A helical minibinder against the catalytic subunit of molybdopterin synthase

The starting design is a 66-residue minibinder that lays two helices across its target, the molybdopterin synthase catalytic subunit from Alphaproteobacteria.

Target sequence: MAVSVKVQTERFDAGALLDALTGRDSSCGAVASFTGQVRGGDDLVALELEHYPGVTEQALGRIADEAVRRWSLGEAVIIHRVGRMAVGEPIVFVGASAPHRRAALEATSFMIDILKTQAPFWKREHTSSGSHWVEPRPGDDEAASAWLAGEKESTA

Starting design: MSEKERKRRLFRVLFKRLRKLLRIARRGGNKDAEEFLREEIEELLENADLYDPDKEFVKEVREELR

Structure prediction before any mutation:
Amino acid sequence: MAVSVKVQTERFDAGALLDALTGRDSSCGAVASFTGQVRGGDDLVALELEHYPGVTEQALGRIADEAVRRWSLGEAVIIHRVGRMAVGEPIVFVGASAPHRRAALEATSFMIDILKTQAPFWKREHTSSGSHWVEPRPGDDEAASAWLAGEKESTA
Amino acid sequence: MSEKERKRRLFRVLFKRLRKLLRIARRGGNKDAEEFLREEIEELLENADLYDPDKEFVKEVREELR
Repeated sequence: MAVSVKVQTERFDAGALLDALTGRDSSCGAVASFTGQVRGGDDLVALELEHYPGVTEQALGRIADEAVRRWSLGEAVIIHRVGRMAVGEPIVFVGASAPHRRAALEATSFMIDILKTQAPFWKREHTSSGSHWVEPRPGDDEAASAWLAGEKESTA
Repeated sequence: MSEKERKRRLFRVLFKRLRKLLRIARRGGNKDAEEFLREEIEELLENADLYDPDKEFVKEVREELR
């Protein structure tokens, strides 16, 4: 299948995921990837994510499917963690193989921008002084809207 | 705040974002994005009983998909 999506508690090996995308399709001259990780700051000790089993995976799957269609990707991969993750730990891997570099880079950016605003995850921050759920806000969709407006068609 | 209410609030935010994006796609004539966004909204509506949304809100969203 061209799309591989997983939500898991286990750490993933980003290097192994990138290697698996590399060299699988001789028609693809480019592979791009992104790894998100827990950024420190304030007194943050850990980030905790919850997802909605089934629903979150389907949303990620459709995001990856759209990227494959829009940029004619060879493969698209989204591996997302849930559970408690300490500062510095990886959260998400997104990867794309494509005929040329622009498509691979743009598709990777698209998938990250869309999933951050559209995939259902609940975020809880654990600090030295306590824990709290982060309130979702409706207004952070500028990057997603740029990708979905009519003036931004892929030219890969 | 209860777990159920917290989940309900997230899904309402997701619907608001998707509805805004759908309107943007329609204004721009981006039919592929429009179809993608319709599928996203439809999937969330199919799972409505998991987050127990306001019935009037669901009715309004369904009418926008037509």

On the binder's first helix, L10, F11 and L14 cover a patch formed by target Y52, P120 and W122, while L21 reaches target L148. The second helix sets F36, E40 and E43 around target R62. Structures and outcomes alike come from a computer model's judgment of the interface, not from an assay. Each step edits the best design so far, called the parent sequence, and residues belong to the binder unless marked as the target's.

Step 1, K7->E + F11->M + D32->R, comes out behind in the prediction. Methionine keeps the phenylalanine's contact with target Y52 but loses target W122, which may weaken coverage of the aromatic patch. R32 trades a salt bridge to target R69 for one to target E66.

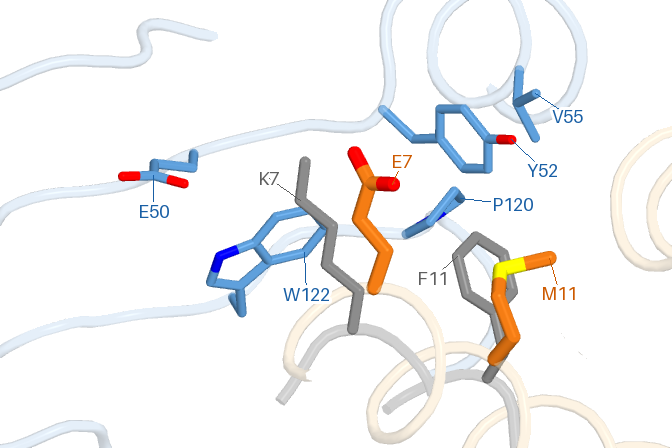
F11->M and K7->E are shown with old side chains in gray, new ones in orange, and target residues including Y52 and W122 in blue. Here and below, any dashes link polar atoms that lie close in one sampled model; the text goes by what most predictions agree on, which may be fewer bonds.

In step 2, E3->K + F11->K + E39->G underperforms in silico. K3 removes a like-charge pairing with target E50, but K11 finds no lasting partner. A charged side chain is probably a poor substitute for a ring against target Y52 and W122.

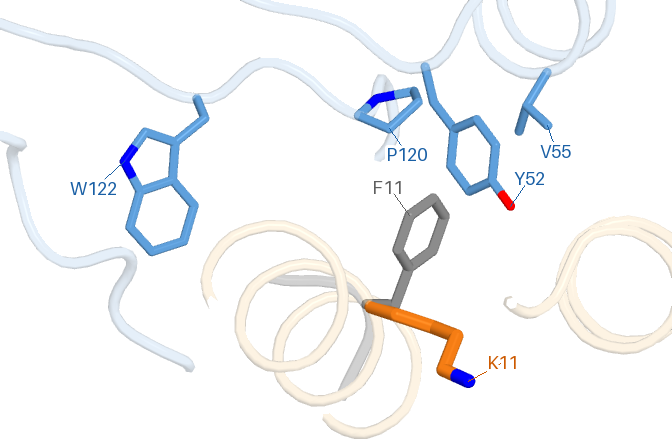
F11->K is shown beside target Y52, V55, P120 and W122.

Step 3 tries K20->P + A33->I + L50->M and comes out far behind in the prediction. The binder can no longer be placed reliably, so there are no new contacts to read. Proline removes the side chain that paired with target D141 and may disrupt the first helix, though the other edits could contribute.

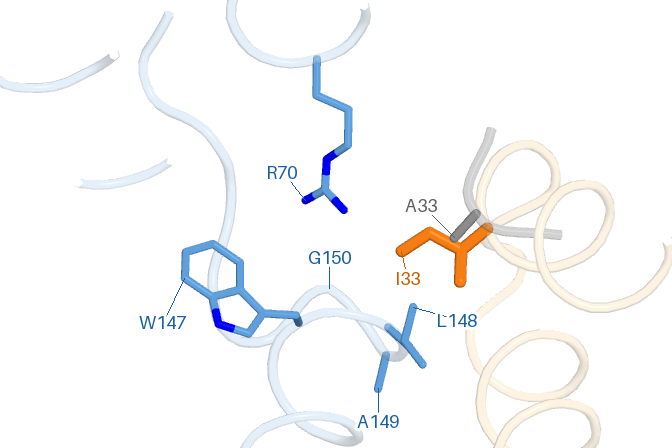
A33->I appears with target R70, W147 and L148.

With K7->E + E39->G, step 4 outperforms the starting design in silico and becomes the parent sequence. E7 rests against target W122 as the lysine did, and G39 gives up only a glancing contact with target R62. Target E50 loses both an unfavorable neighbor, E3, and a salt bridge from R6. These contacts do not clearly explain the gain.

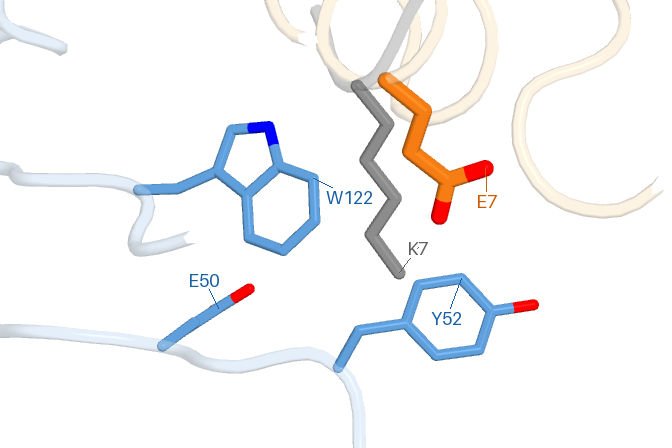
K7->E is shown near target E50, Y52 and W122.

Step 5, D32->R + A33->S, comes out far ahead in the prediction, and both edits are kept. Serine preserves alanine's contact with target L148 while adding hydrogen bonds to that residue's backbone and to target R70. R32 lies along target R69 and R70 despite their like charges. The small hydroxyl group plausibly suits this polar edge, but the two contributions cannot be separated.

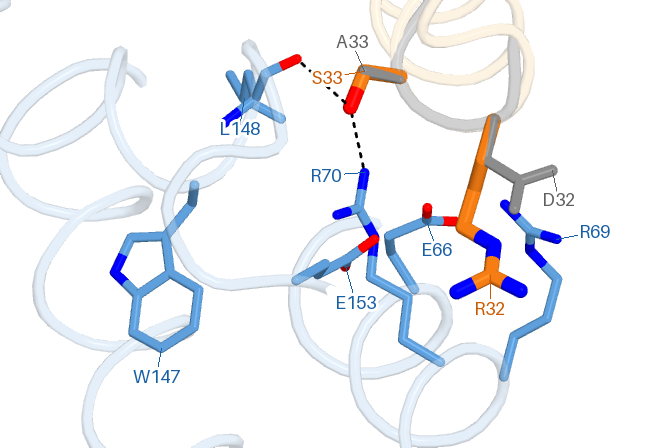
D32->R and A33->S appear with target R69, R70 and L148.

L10->V + L14->Y, in step 6, underperforms badly in silico. L10 touches target P120, F121, W122 and P136, whereas the shorter valine reaches only the tryptophan. Y14 adds hydrogen bonds to the target backbone, but R6 loses its backbone bond to target W122. The new polar contacts apparently cannot replace the fit of the leucines.

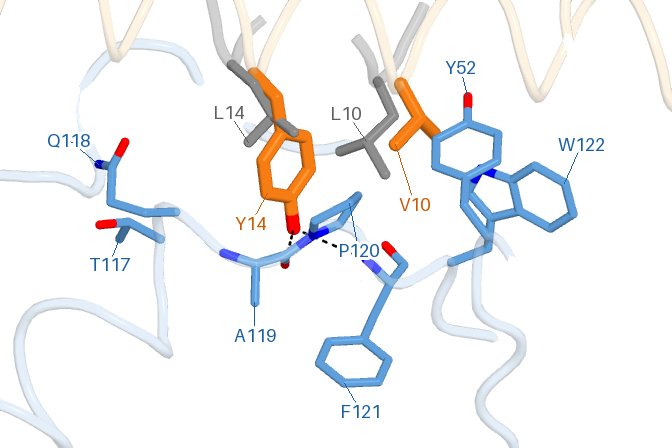
L14->Y and L10->V are shown with target A119, P120, F121 and W122.

Step 7, E40->M + E43->D, comes out about level in the prediction, so the parent sequence stays. M40 exchanges a salt bridge with target R62 for wider contact with target A59, I63 and Q118. D43 keeps its own bridge to that arginine and hydrogen bonds to target Q58. Losses along the first helix may offset these gains.

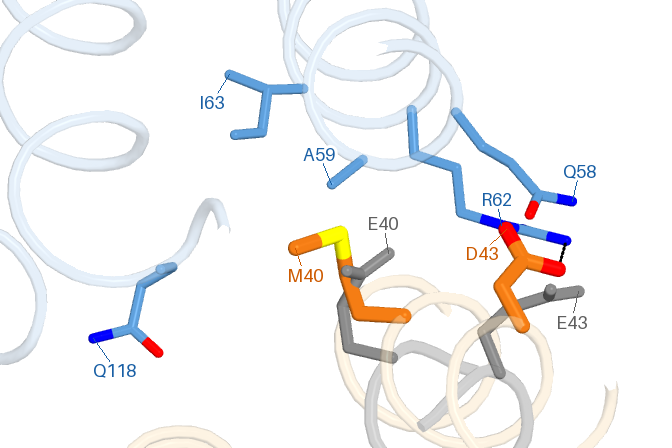
E40->M and E43->D appear beside target Q58, A59, R62 and I63.

In step 8, L10->K + R32->A falls far behind in the prediction. K10 forms a salt bridge with target E50 but leaves target P120, F121 and P136, and A32 only grazes the target. Lost packing at either site could be responsible.

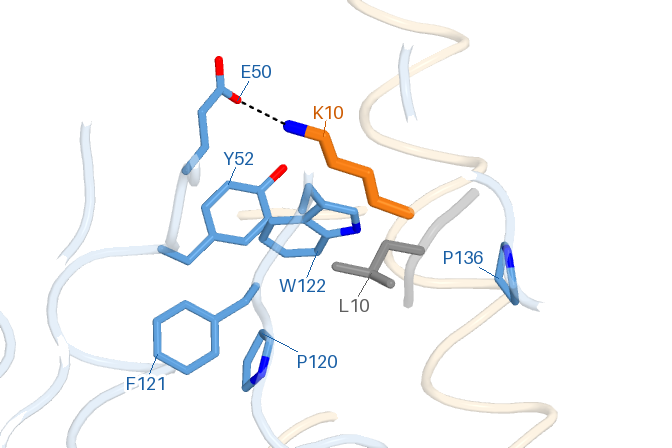
L10->K is shown with target E50, Y52, W122 and P136.

Step 9 combines R9->I + L10->H + F11->M and underperforms by a wide margin in silico. I9 cannot keep the salt bridge to target E135. H10 hydrogen bonds to target W122, but both it and M11 now touch only that residue, suggesting that too much of the surrounding nonpolar patch is left uncovered.

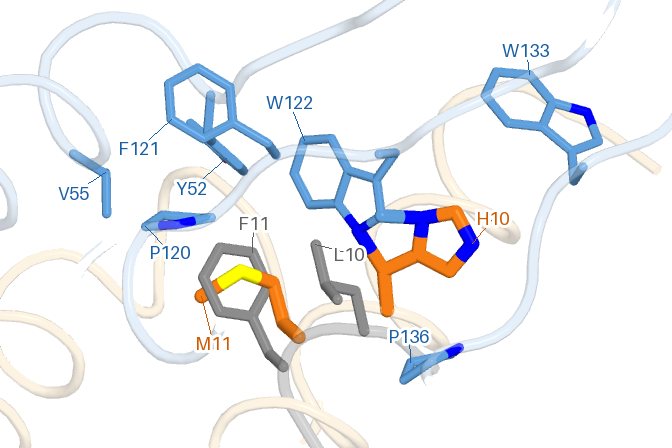
L10->H and F11->M appear with target Y52, P120 and W122.

The prediction puts step 10, R9->M + R32->Y, far behind the parent sequence. M9 touches target E135 without pairing with its charge, and Y32 keeps target R69 but loses target R70. At least one of the two binder arginines seems to matter considerably.

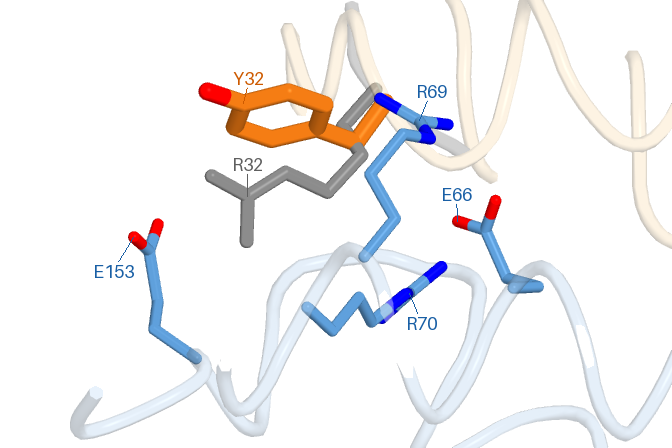
R32->Y is shown near target E66, R69 and R70.

Step 11, R6->M + N47->F, strongly underperforms in silico. M6 spreads over target W122, W133 and P136, and F47 meets target V55 and Q58. However, the backbone hydrogen bond to target W122 disappears, L10 loses target P136, and L21 loses target L148. The added nonpolar contacts may come at the expense of established ones.

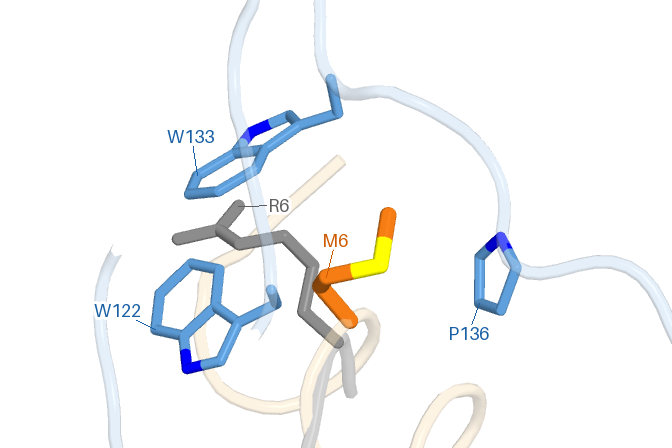
R6->M appears beside target W122, W133 and P136.

In step 12, G28->A + E40->M + E43->D comes out ahead in the prediction and becomes the parent sequence. M40 and D43 sit much as they do in step 7, so the alanine is what tips the balance in this combination. Its methyl group reaches target A149, where glycine has no lasting contact, and it may also steady the helix.

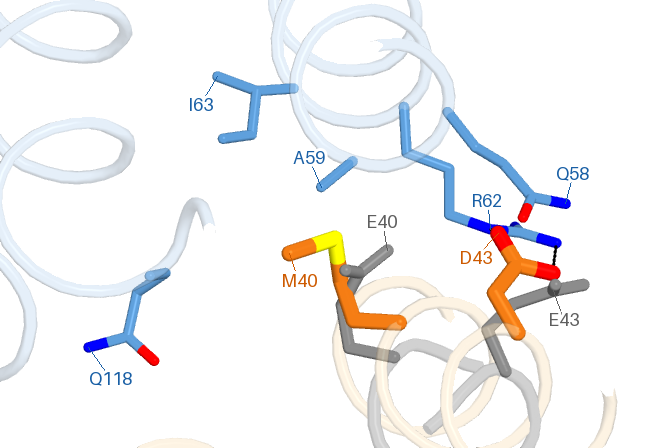
E40->M and E43->D are shown with target Q58, R62, I63 and Q118.

F11->L + K20->R outperforms the parent sequence in silico at step 13, and both edits carry forward. Leucine covers less than phenylalanine but still spans target Y52 and W122, and R20 preserves the salt bridge to target D141. R6 and R17 each trade a backbone hydrogen bond for a salt bridge, to target E50 and D140 respectively. The gain may reflect a small resettling of the helix.

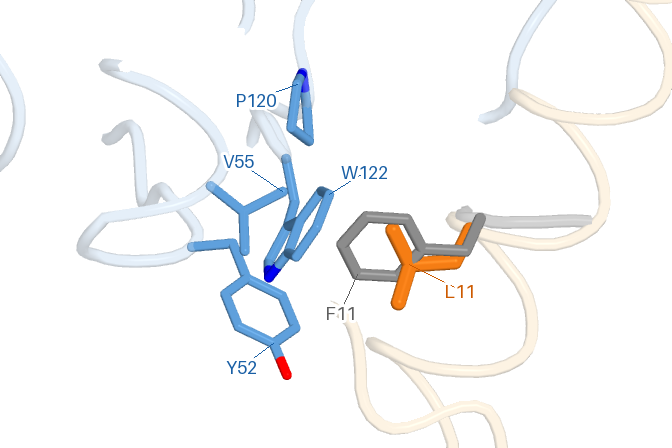
F11->L appears with target Y52, V55, P120 and W122.

Step 14, R9->I + L11->M, comes out behind in the prediction. The salt bridge to target E135 is lost, and M11 keeps target W122 but lets go of target Y52. As in steps 1 and 9, methionine touches only one of these aromatic residues, which suggests that it fits less well than leucine.

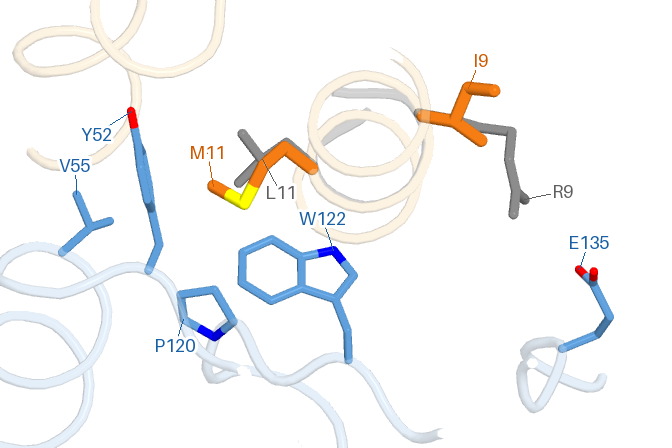
L11->M and R9->I are shown beside target Y52, W122 and E135.

With L18->R + D43->Y, step 15 underperforms in silico. R18 hydrogen bonds to target Q118, which the leucine simply rests against. Y43 lies against target V55 and Q58 but forfeits aspartate's hydrogen bond and its salt bridge to target R62, a likely cost beside a positive charge.

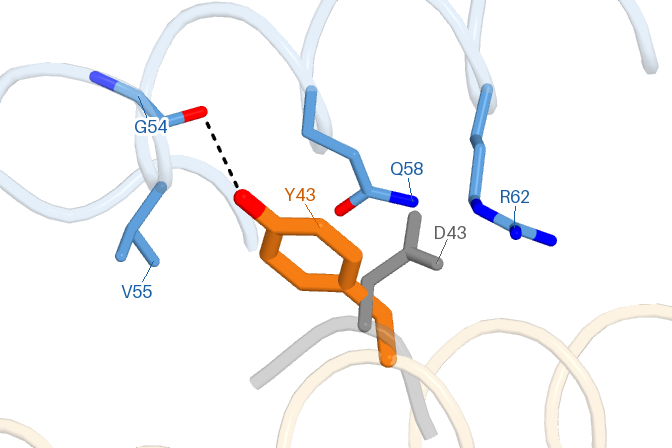
D43->Y appears near target V55, Q58 and R62.

Step 16, A28->W + M40->E, lands far behind in the prediction. E40 touches only target R62, giving up target A59, I63 and Q118, while W28 reaches target A149 and E151. Because glutamate serves adequately at position 40 in earlier designs, the bulky tryptophan may well share the blame.

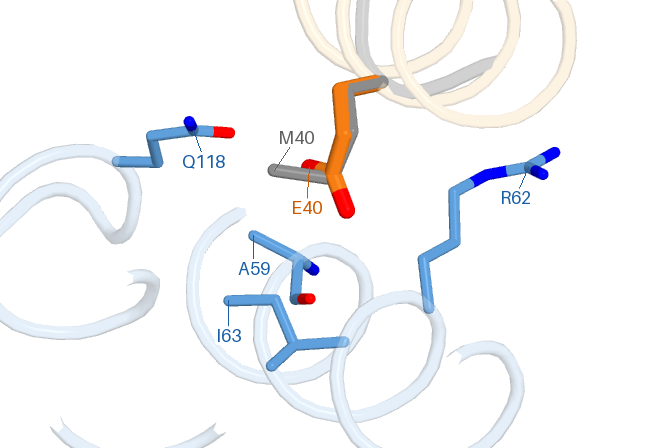
M40->E is shown with target A59, R62, I63 and Q118.

In step 17, L11->N + E35->F underperforms heavily in silico. Asparagine retains target W122 but loses target Y52, and F35 finds no stable partner. A small polar amide probably suits the aromatic patch poorly, although the unpartnered phenylalanine may also carry a cost.

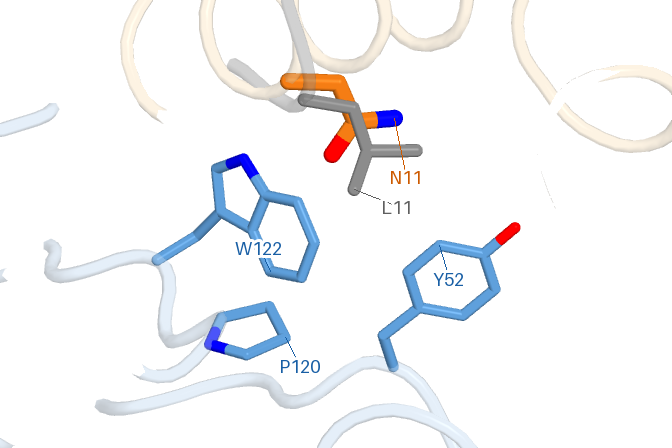
L11->N appears beside target Y52, P120 and W122.

L14->M + L21->H leaves step 18 behind in the prediction. M14 keeps the leucine's partners and adds target A119. H21 hydrogen bonds to target Q118 and S145 but loses target A144, and L11 slips off target W122. The polar gains seem not to repay the disturbed packing.

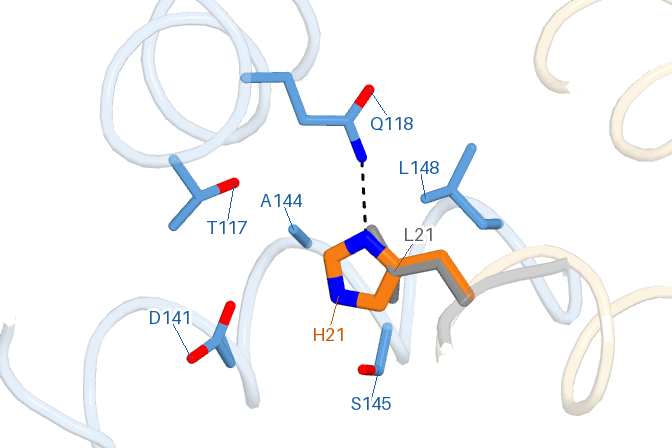
L21->H is shown with target Q118, A144, S145 and L148.

Step 19, A28->S + F36->M, underperforms by a large margin in silico. S28 still touches target A149. M36 picks up target F110 but loses target I114 and L148, while R32 parts from target R70 and S33 loses its hydrogen bond to the target backbone. The phenylalanine ring may help hold this whole stretch in place.

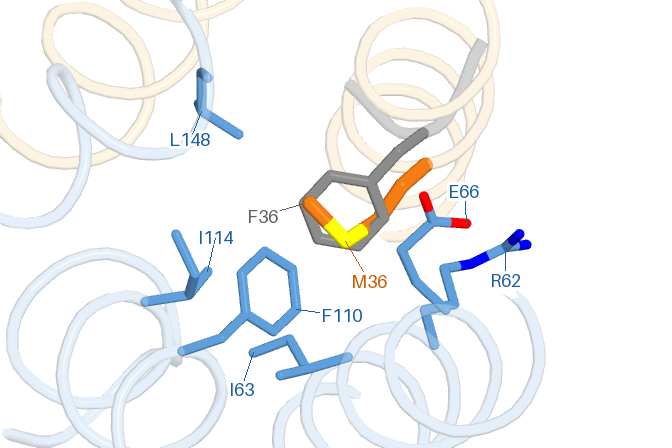
F36->M appears among target I63, F110, I114 and L148.

The best design overall is the one from step 13, which comes out far ahead of the start in the prediction and has a confidently modelled interface. It carries K7->E + F11->L + K20->R + G28->A + D32->R + A33->S + E39->G + E40->M + E43->D.

Final design: MSEKERERRLLRVLFKRLRRLLRIARRAGNKRSEEFLRGMIEDLLENADLYDPDKEFVKEVREELR

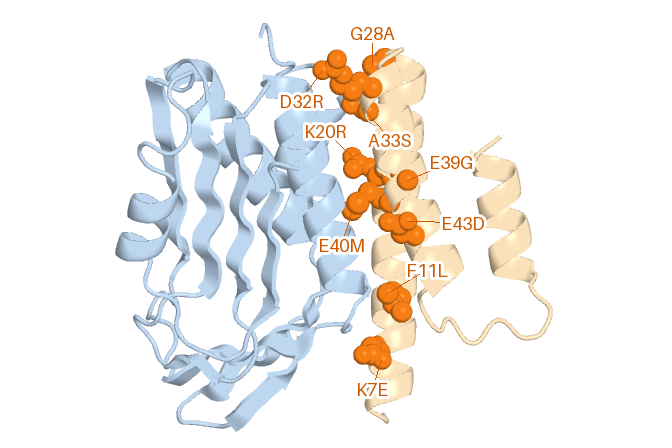
The final complex is shown with the target in pale blue, the binder in pale orange, and side chains that differ from the start as orange spheres.

Against this target, the predictions favor two nonpolar anchors. One uses leucines at binder positions 10, 11 and 14 to cover target Y52, P120, W122 and P136, with phenylalanine also workable at 11. The other gathers L21, F36 and L37 around target L148, with a small alanine at 28 against target A149 and M40 beside target I63.

Around these anchors, the favored designs match the target's polar groups: R6, R9, R17 and R20 face target E50, E135, D140 and D141, and an acid at 43 faces target R62. R32 together with a hydrogen-bonding serine at 33 suits the edge near target R70, despite the like charges.

Since the edits come in groups, most single-position preferences remain inferences. With that caution, the predictions argue against shorter or polar replacements for the leucines at 10 and 11, methionine at 11 or 36, proline within the first helix, and nonpolar replacements for R6 or R9. A new hydrogen bond or salt bridge is not expected to improve binding when it costs an anchor its fit.